Q: The target is a DUF721 domain-containing protein: MFNDIQSIFLKTIKRSGLGKRVEEAQVLESFNKVIDQLLPGDLRDKVRPMYFNQGSLAVASLSSFATDEIKAKESEIIKIINQELAGFVVKKFIYLT

The starting binder is a nanobody, numbered sequentially: QVQLVESGGGLVQAGGSLRLSCAASGSIPITHNMGWYRQAPGKERELVAAIFPGGSTFYADSVKGRFTISRDNAKNTVYLQMNSLKPEDTAVYYCNFRRWSTEGGTKTITKYWGKGTPVTVSS

In silico complex, binder last:
Amino acid sequence: MFNDIQSIFLKTIKRSGLGKRVEEAQVLESFNKVIDQLLPGDLRDKVRPMYFNQGSLAVASLSSFATDEIKAKESEIIKIINQELAGFVVKKFIYLT
Amino acid sequence: QVQLVESGGGLVQAGGSLRLSCAASGSIPITHNMGWYRQAPGKERELVAAIFPGGSTFYADSVKGRFTISRDNAKNTVYLQMNSLKPEDTAVYYCNFRRWSTEGGTKTITKYWGKGTPVTVSS
Repeated sequence: MFNDIQSIFLKTIKRSGLGKRVEEAQVLESFNKVIDQLLPGDLRDKVRPMYFNQGSLAVASLSSFATDEIKAKESEIIKIINQELAGFVVKKFIYLT
Repeated sequence: QVQLVESGGGLVQAGGSLRLSCAASGSIPITHNMGWYRQAPGKERELVAAIFPGGSTFYADSVKGRFTISRDNAKNTVYLQMNSLKPEDTAVYYCNFRRWSTEGGTKTITKYWGKGTPVTVSS
């Protein structure tokens, strides 16, 4: 049955580490979509999500104002990302200076 | 290609309510962010509320609990229900639509703005 084959395929992806890469890409993309809306345009271009591992999203910023804006909204941004990904995926940000 | 038309603004007394509408023309995928911004005289445009493809919402602290953003994908329309209005809410309100592309891993964003609908809240 397609469902059984699909289930086996998904388990294989998770065990091979490919599922971890897909999750990271989805987290980074979701962060970018949220920040594009929430930050002013000139500040948003100075922020990059760098990597995601075990609930921690690393965020690099070239502007203390952009960092302050993200910190002020961190819980709301995390809530939006997790709701869009239908799971408790992101737990915290790590700020890279 | 995409045109955004705001409506529902006007003059209202403090404590009153208004419902803003933003109708989009053309083919808009339902997977894009939509939002409301406002600009008071002499101030910069600020984000008021946003709705994301999965239904998640964001509100500025100044409007949280009073304003509600919602989306009707069948009508390509986003709404802003504004309750318990204050004189500080006086501004021109703009809707915004963001088209997002990830082709080849590069993010491309096209932004569409409405012309705005004025809201005046008198005391």

A: Every structure and binding outcome here is a computer prediction, not a measurement.

Q: The binder's Gly35, in CDR1, only grazes target Gln37. In what direction, if any, would G35F move binding?

A: Sharply downward, by prediction. No reliable pose emerges, perhaps because a phenyl ring cannot fit where there was no side chain.

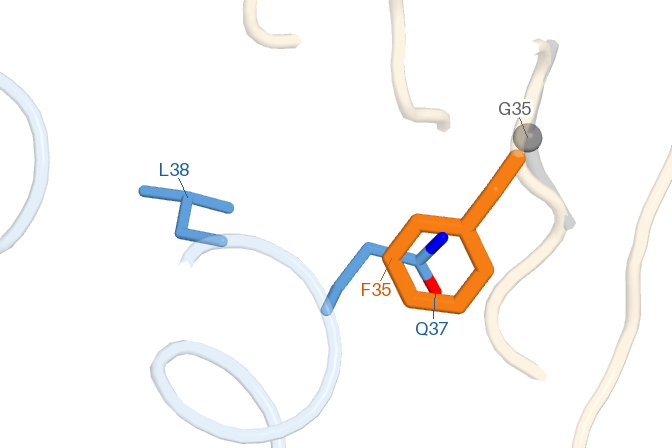
G35F overlaid on the baseline pose, with the old residue gray, the new orange, and target Gln37 and Leu38 blue. Dashes in these pictures mark polar contacts in a single prediction; the text goes by what most predictions agree on, which may be fewer bonds.

Q: Lys111, in CDR3, hardly reaches target Asp36. Does K111R weaken or strengthen the association?

A: It is predicted to strengthen it, and becomes the baseline. Arg111 forms a salt bridge with target Asp36, despite the target's like-charged Arg44 nearby. Arginine's longer reach probably helps.

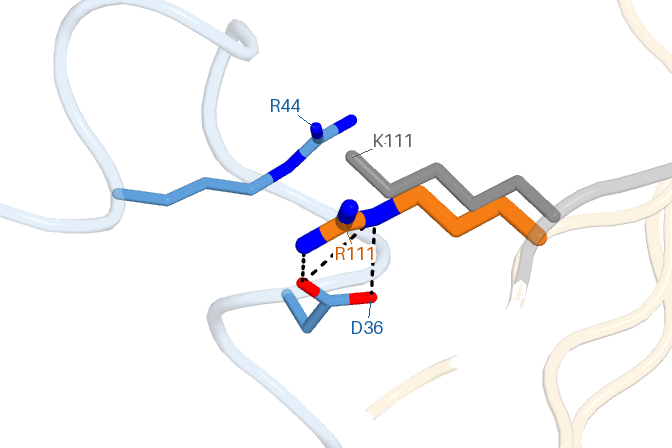
K111R with target Asp36 and Arg44.

Q: In CDR2, Phe52 rests against target Val34, Gln37, Leu38, Ile80 and Glu84, and Gly54's backbone hydrogen-bonds to that glutamate. I'm considering ordering F52Y with G54L. Does it bind better or worse?

A: Much worse in the predictions, with no dependable pose. The added hydroxyl or the bulky leucine could crowd this patch.

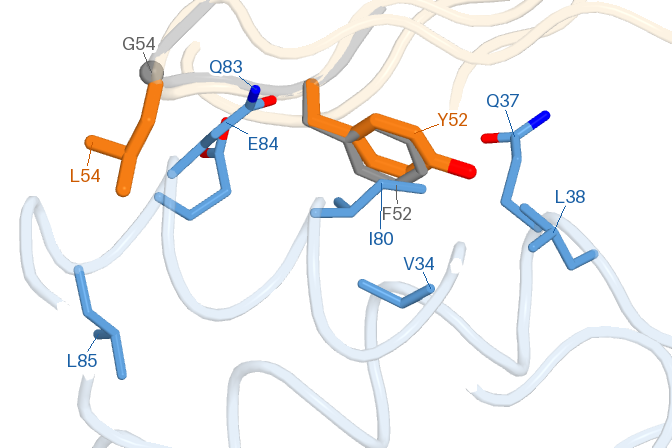
F52Y and G54L overlaid near target Val34, Gln37, Leu38, Ile80 and Glu84.

Q: The binder's Ser56 touches target Ile80 and Gln83 and, like Gly54, hydrogen-bonds to target Glu84. Which way would G54Y with S56E move binding?

A: Predicted binding falls steeply, leaving the pose uncertain. Tyrosine may be too large, or the new glutamate may repel target Glu84.

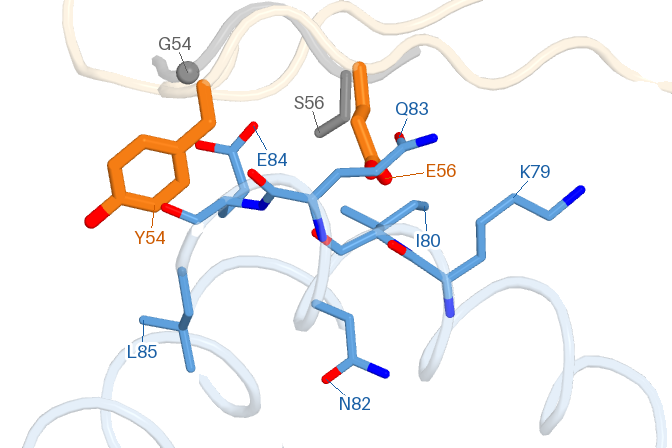
G54Y and S56E overlaid near target Ile80, Gln83 and Glu84.

Q: Phe58, in CDR2, lies against target Leu38 and Glu76. Does F58Y weaken or strengthen the association?

A: Neither, as modelled, so phenylalanine stays. Tyrosine keeps both contacts and adds target Lys73, suggesting room for a hydroxyl but little use for one.

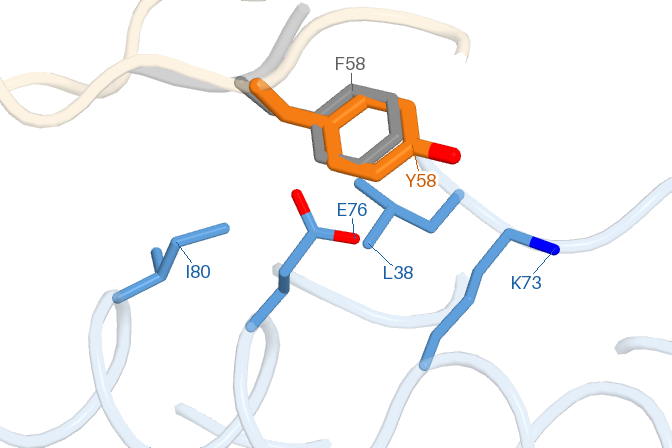
F58Y with target Leu38, Lys73, Glu76 and Ile80.

Q: Asn33, in CDR1, hydrogen-bonds to the backbone of target Lys33. Does N33D bind better or worse than the baseline?

A: Far worse, by prediction, and no trustworthy complex forms. Aspartate lacks the amide that probably donates this hydrogen bond.

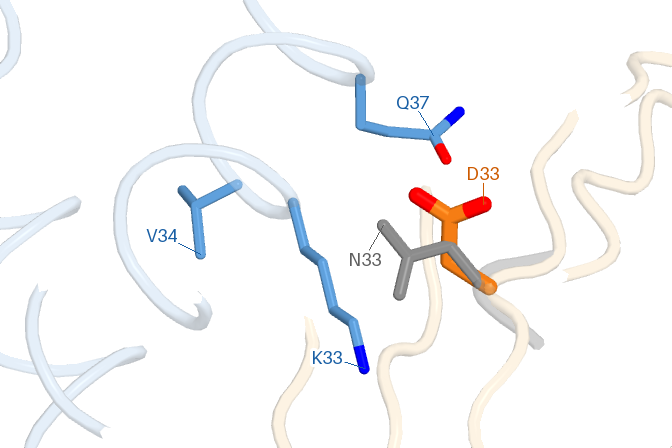
N33D overlaid near target Lys33, Val34 and Gln37.

Q: Lys107, in CDR3, forms a salt bridge with target Glu29. Where would K107A take binding?

A: A long way down in the predictions, with no settled pose. Alanine cannot pair with glutamate, so the lost charge likely matters.

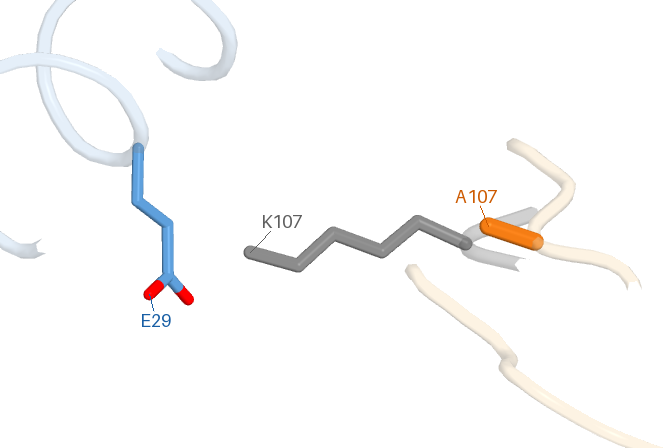
K107A overlaid near target Glu29.

Q: The binder's Ser56 touches target Ile80 and Gln83, and bonds to Glu84 through both backbone and hydroxyl. Does S56A weaken or strengthen the association?

A: It strengthens the modelled association and joins the baseline. Ala56 keeps the backbone bond and nestles against all three residues, while binder Arg98 gains a hydrogen bond to target Asp36's backbone. A snug methyl apparently serves better than the hydroxyl.

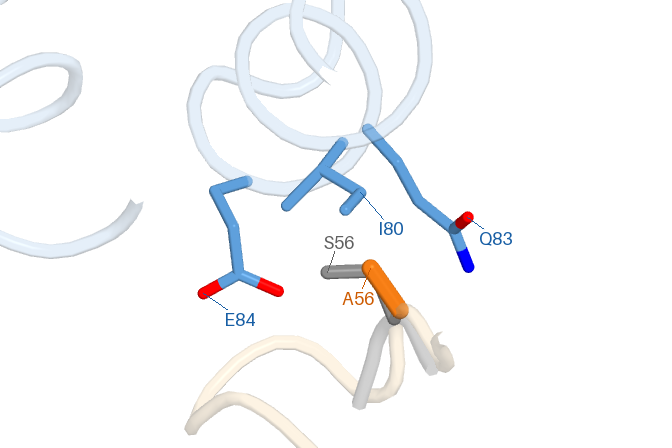
S56A with target Ile80, Gln83 and Glu84.

Q: Met34, in CDR1, just brushes target Gln37. Would an M34H mutant bind better or worse?

A: Predicted binding is far worse, without a reliable pose. So slight a contact doesn't explain the drop.

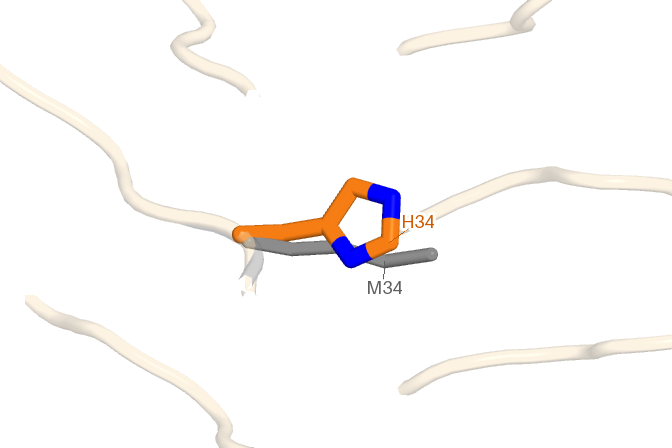
M34H overlaid on the baseline pose, with no target residue close enough to draw.

Q: The binder's Phe52 still meets target Val34, Gln37, Leu38, Ile80 and Glu84. In what direction would F52G move binding?

A: Steeply downward, as computed, with no convincing pose. Removing the ring probably empties the middle of a largely hydrophobic patch.

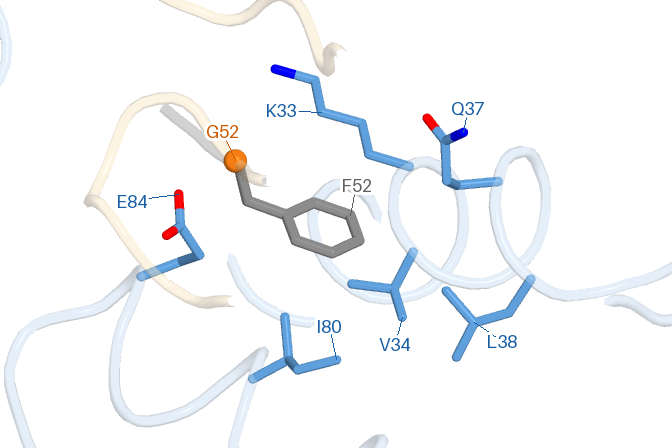
F52G overlaid near target Val34, Gln37, Leu38, Ile80 and Glu84.

Q: In CDR3, Asn96 skims target Gln37 and Ile109 leans on target Asp36. Does N96H with I109G weaken or strengthen the association?

A: It is predicted to weaken it greatly, leaving the pose unresolved. Histidine might crowd the site, or glycine might remove packing and loosen the loop.

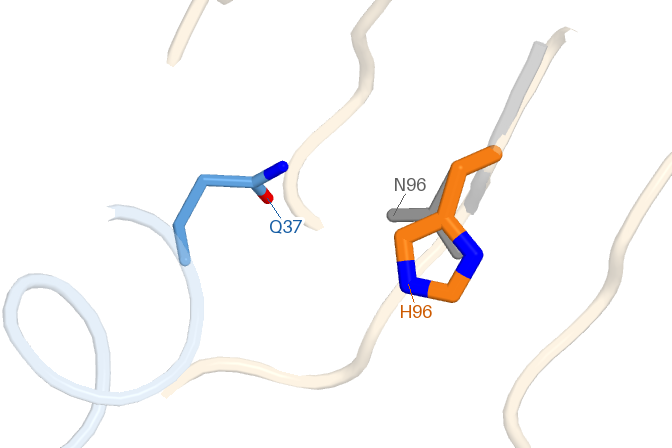
N96H overlaid near target Gln37.

Q: Thr31, in CDR1, has no lasting target contact, and binder Gly54's backbone bonds to target Glu84. If I order T31D with G54A, should I expect better or worse binding?

A: Better, by prediction, and both swaps enter the baseline. Asp31 forms a salt bridge with target Lys33, though it also nears the target's negative Glu29. Ala54 keeps the backbone bond and adds packing against Glu84. Either could account for the gain.

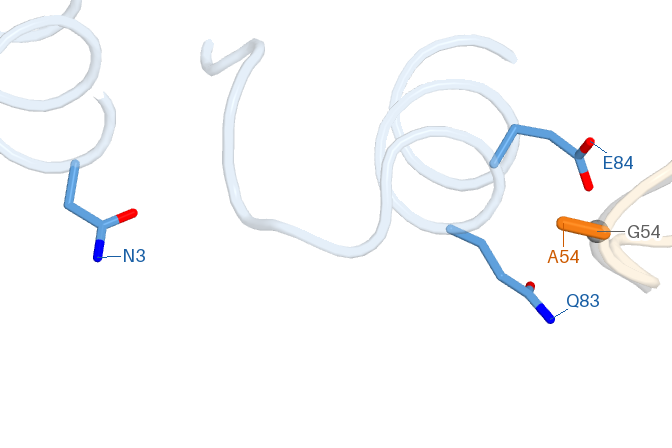
G54A with target Asn3, Gln83 and Glu84.

Q: The binder's Ala56 contacts target Ile80, Gln83 and Glu84, with a backbone bond to the last. Which way would A56N move binding?

A: Far downward, as modelled. Asn56 hydrogen-bonds to Gln83 but loses Glu84, as do binder Phe52 and Gly55, and binder Phe58 leaves Ile80. The larger side chain seems to displace CDR2, and new contacts from the loop's Pro53 and Ala54 don't compensate.

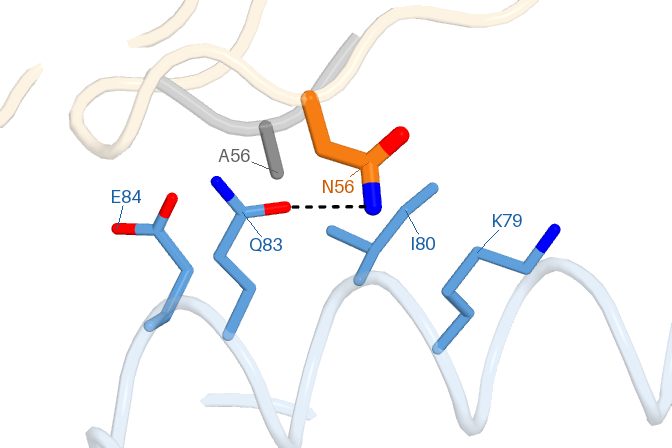
A56N with target Lys79, Ile80, Gln83 and Glu84.

Q: The binder's Met34 now has no consistent target contact. Does M34H weaken or strengthen the association on this baseline?

A: Neither, in the predictions, so methionine stays. His34 merely grazes target Gln37. The swap's effect apparently depends on the surrounding sequence, though the contacts don't show why.

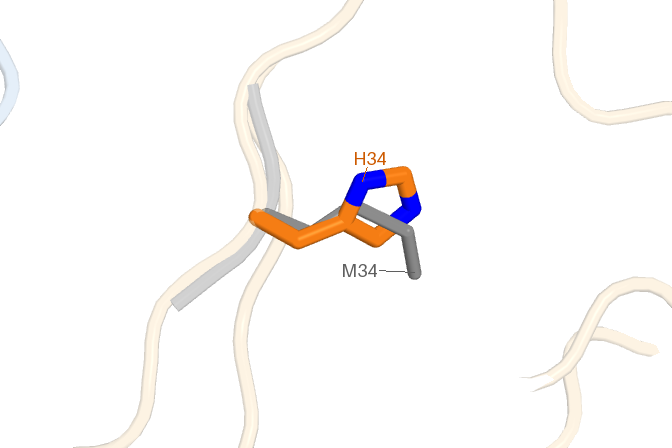
M34H, with no target residue close enough to draw.

Q: The binder's Arg111 pairs with target Asp36, near target Arg44. Does the R111K mutant bind better or worse?

A: Much worse, by prediction. Lysine scarcely reaches Asp36, and binder Tyr37, Asn96 and Arg98 each lose a hydrogen bond to the target. Arginine thus appears to steady neighbouring contacts too.

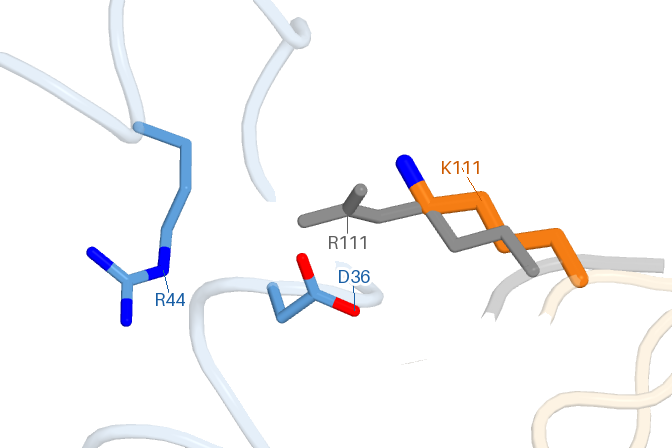
R111K with target Asp36 and Arg44.

Q: The binder's Lys107 pairs with target Glu29, and its Ile109 rests on target Asp36. In what direction would K107R with I109V move binding?

A: Upward, as computed, and both swaps are kept. Arg107 retains the salt bridge, though close to the target's positive Lys33, and Val109 retains the packing. With such similar contacts, the cause is unclear, and neither swap can be credited alone.

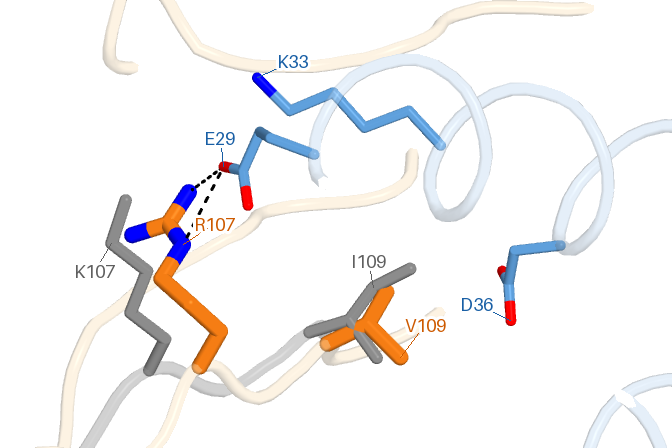
K107R and I109V with target Glu29, Lys33 and Asp36.

Q: Which design is best overall?

A: The one carrying T31D, G54A, S56A, K107R, I109V and K111R, which has a confidently modelled interface and is predicted to bind far better than the start: QVQLVESGGGLVQAGGSLRLSCAASGSIPIDHNMGWYRQAPGKERELVAAIFPAGATFYADSVKGRFTISRDNAKNTVYLQMNSLKPEDTAVYYCNFRRWSTEGGTRTVTRYWGKGTPVTVSS

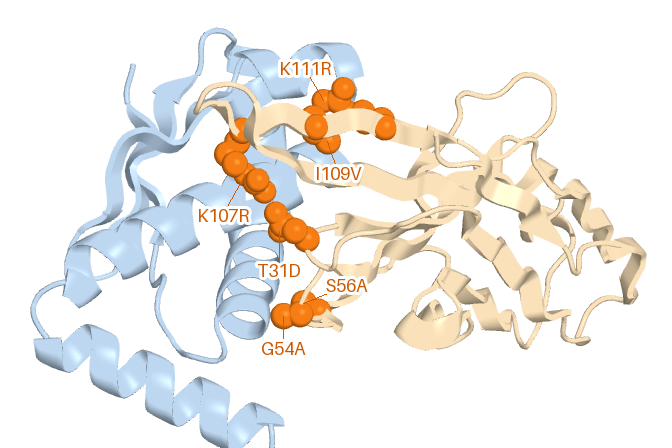
The final complex, with the target pale blue, the binder pale orange and the changed side chains as orange spheres.

Q: What does this target want from a binder?

A: The predictions favor aromatic rings at binder positions 52 and 58, covering the helical surface around target Val34, Leu38 and Ile80. Beside them, they favor small residues at 54 and 56, with alanine the best seen, letting the CDR2 backbone bond to target Glu84.

They also favor complementary charges: binder Arg98 and Arg111 at target Asp36, a positive side chain at 107 for target Glu29, and possibly Asp31 for target Lys33. The binder's Asn33 appears to need its amide. Binder Tyr37 and Asn96 hydrogen-bond to target Gln37, binder Lys64 pairs with target Glu76, and binder Trp100 covers target Asn32, Lys33 and Asp36, though no mutant isolates these four.

On the binder, the predictions argue against a large ring at 35, glycine at 52, aspartate at 33, asparagine at 56, alanine at 107 and lysine at 111. Bulk at 54 also looks risky, but that evidence comes only from paired swaps.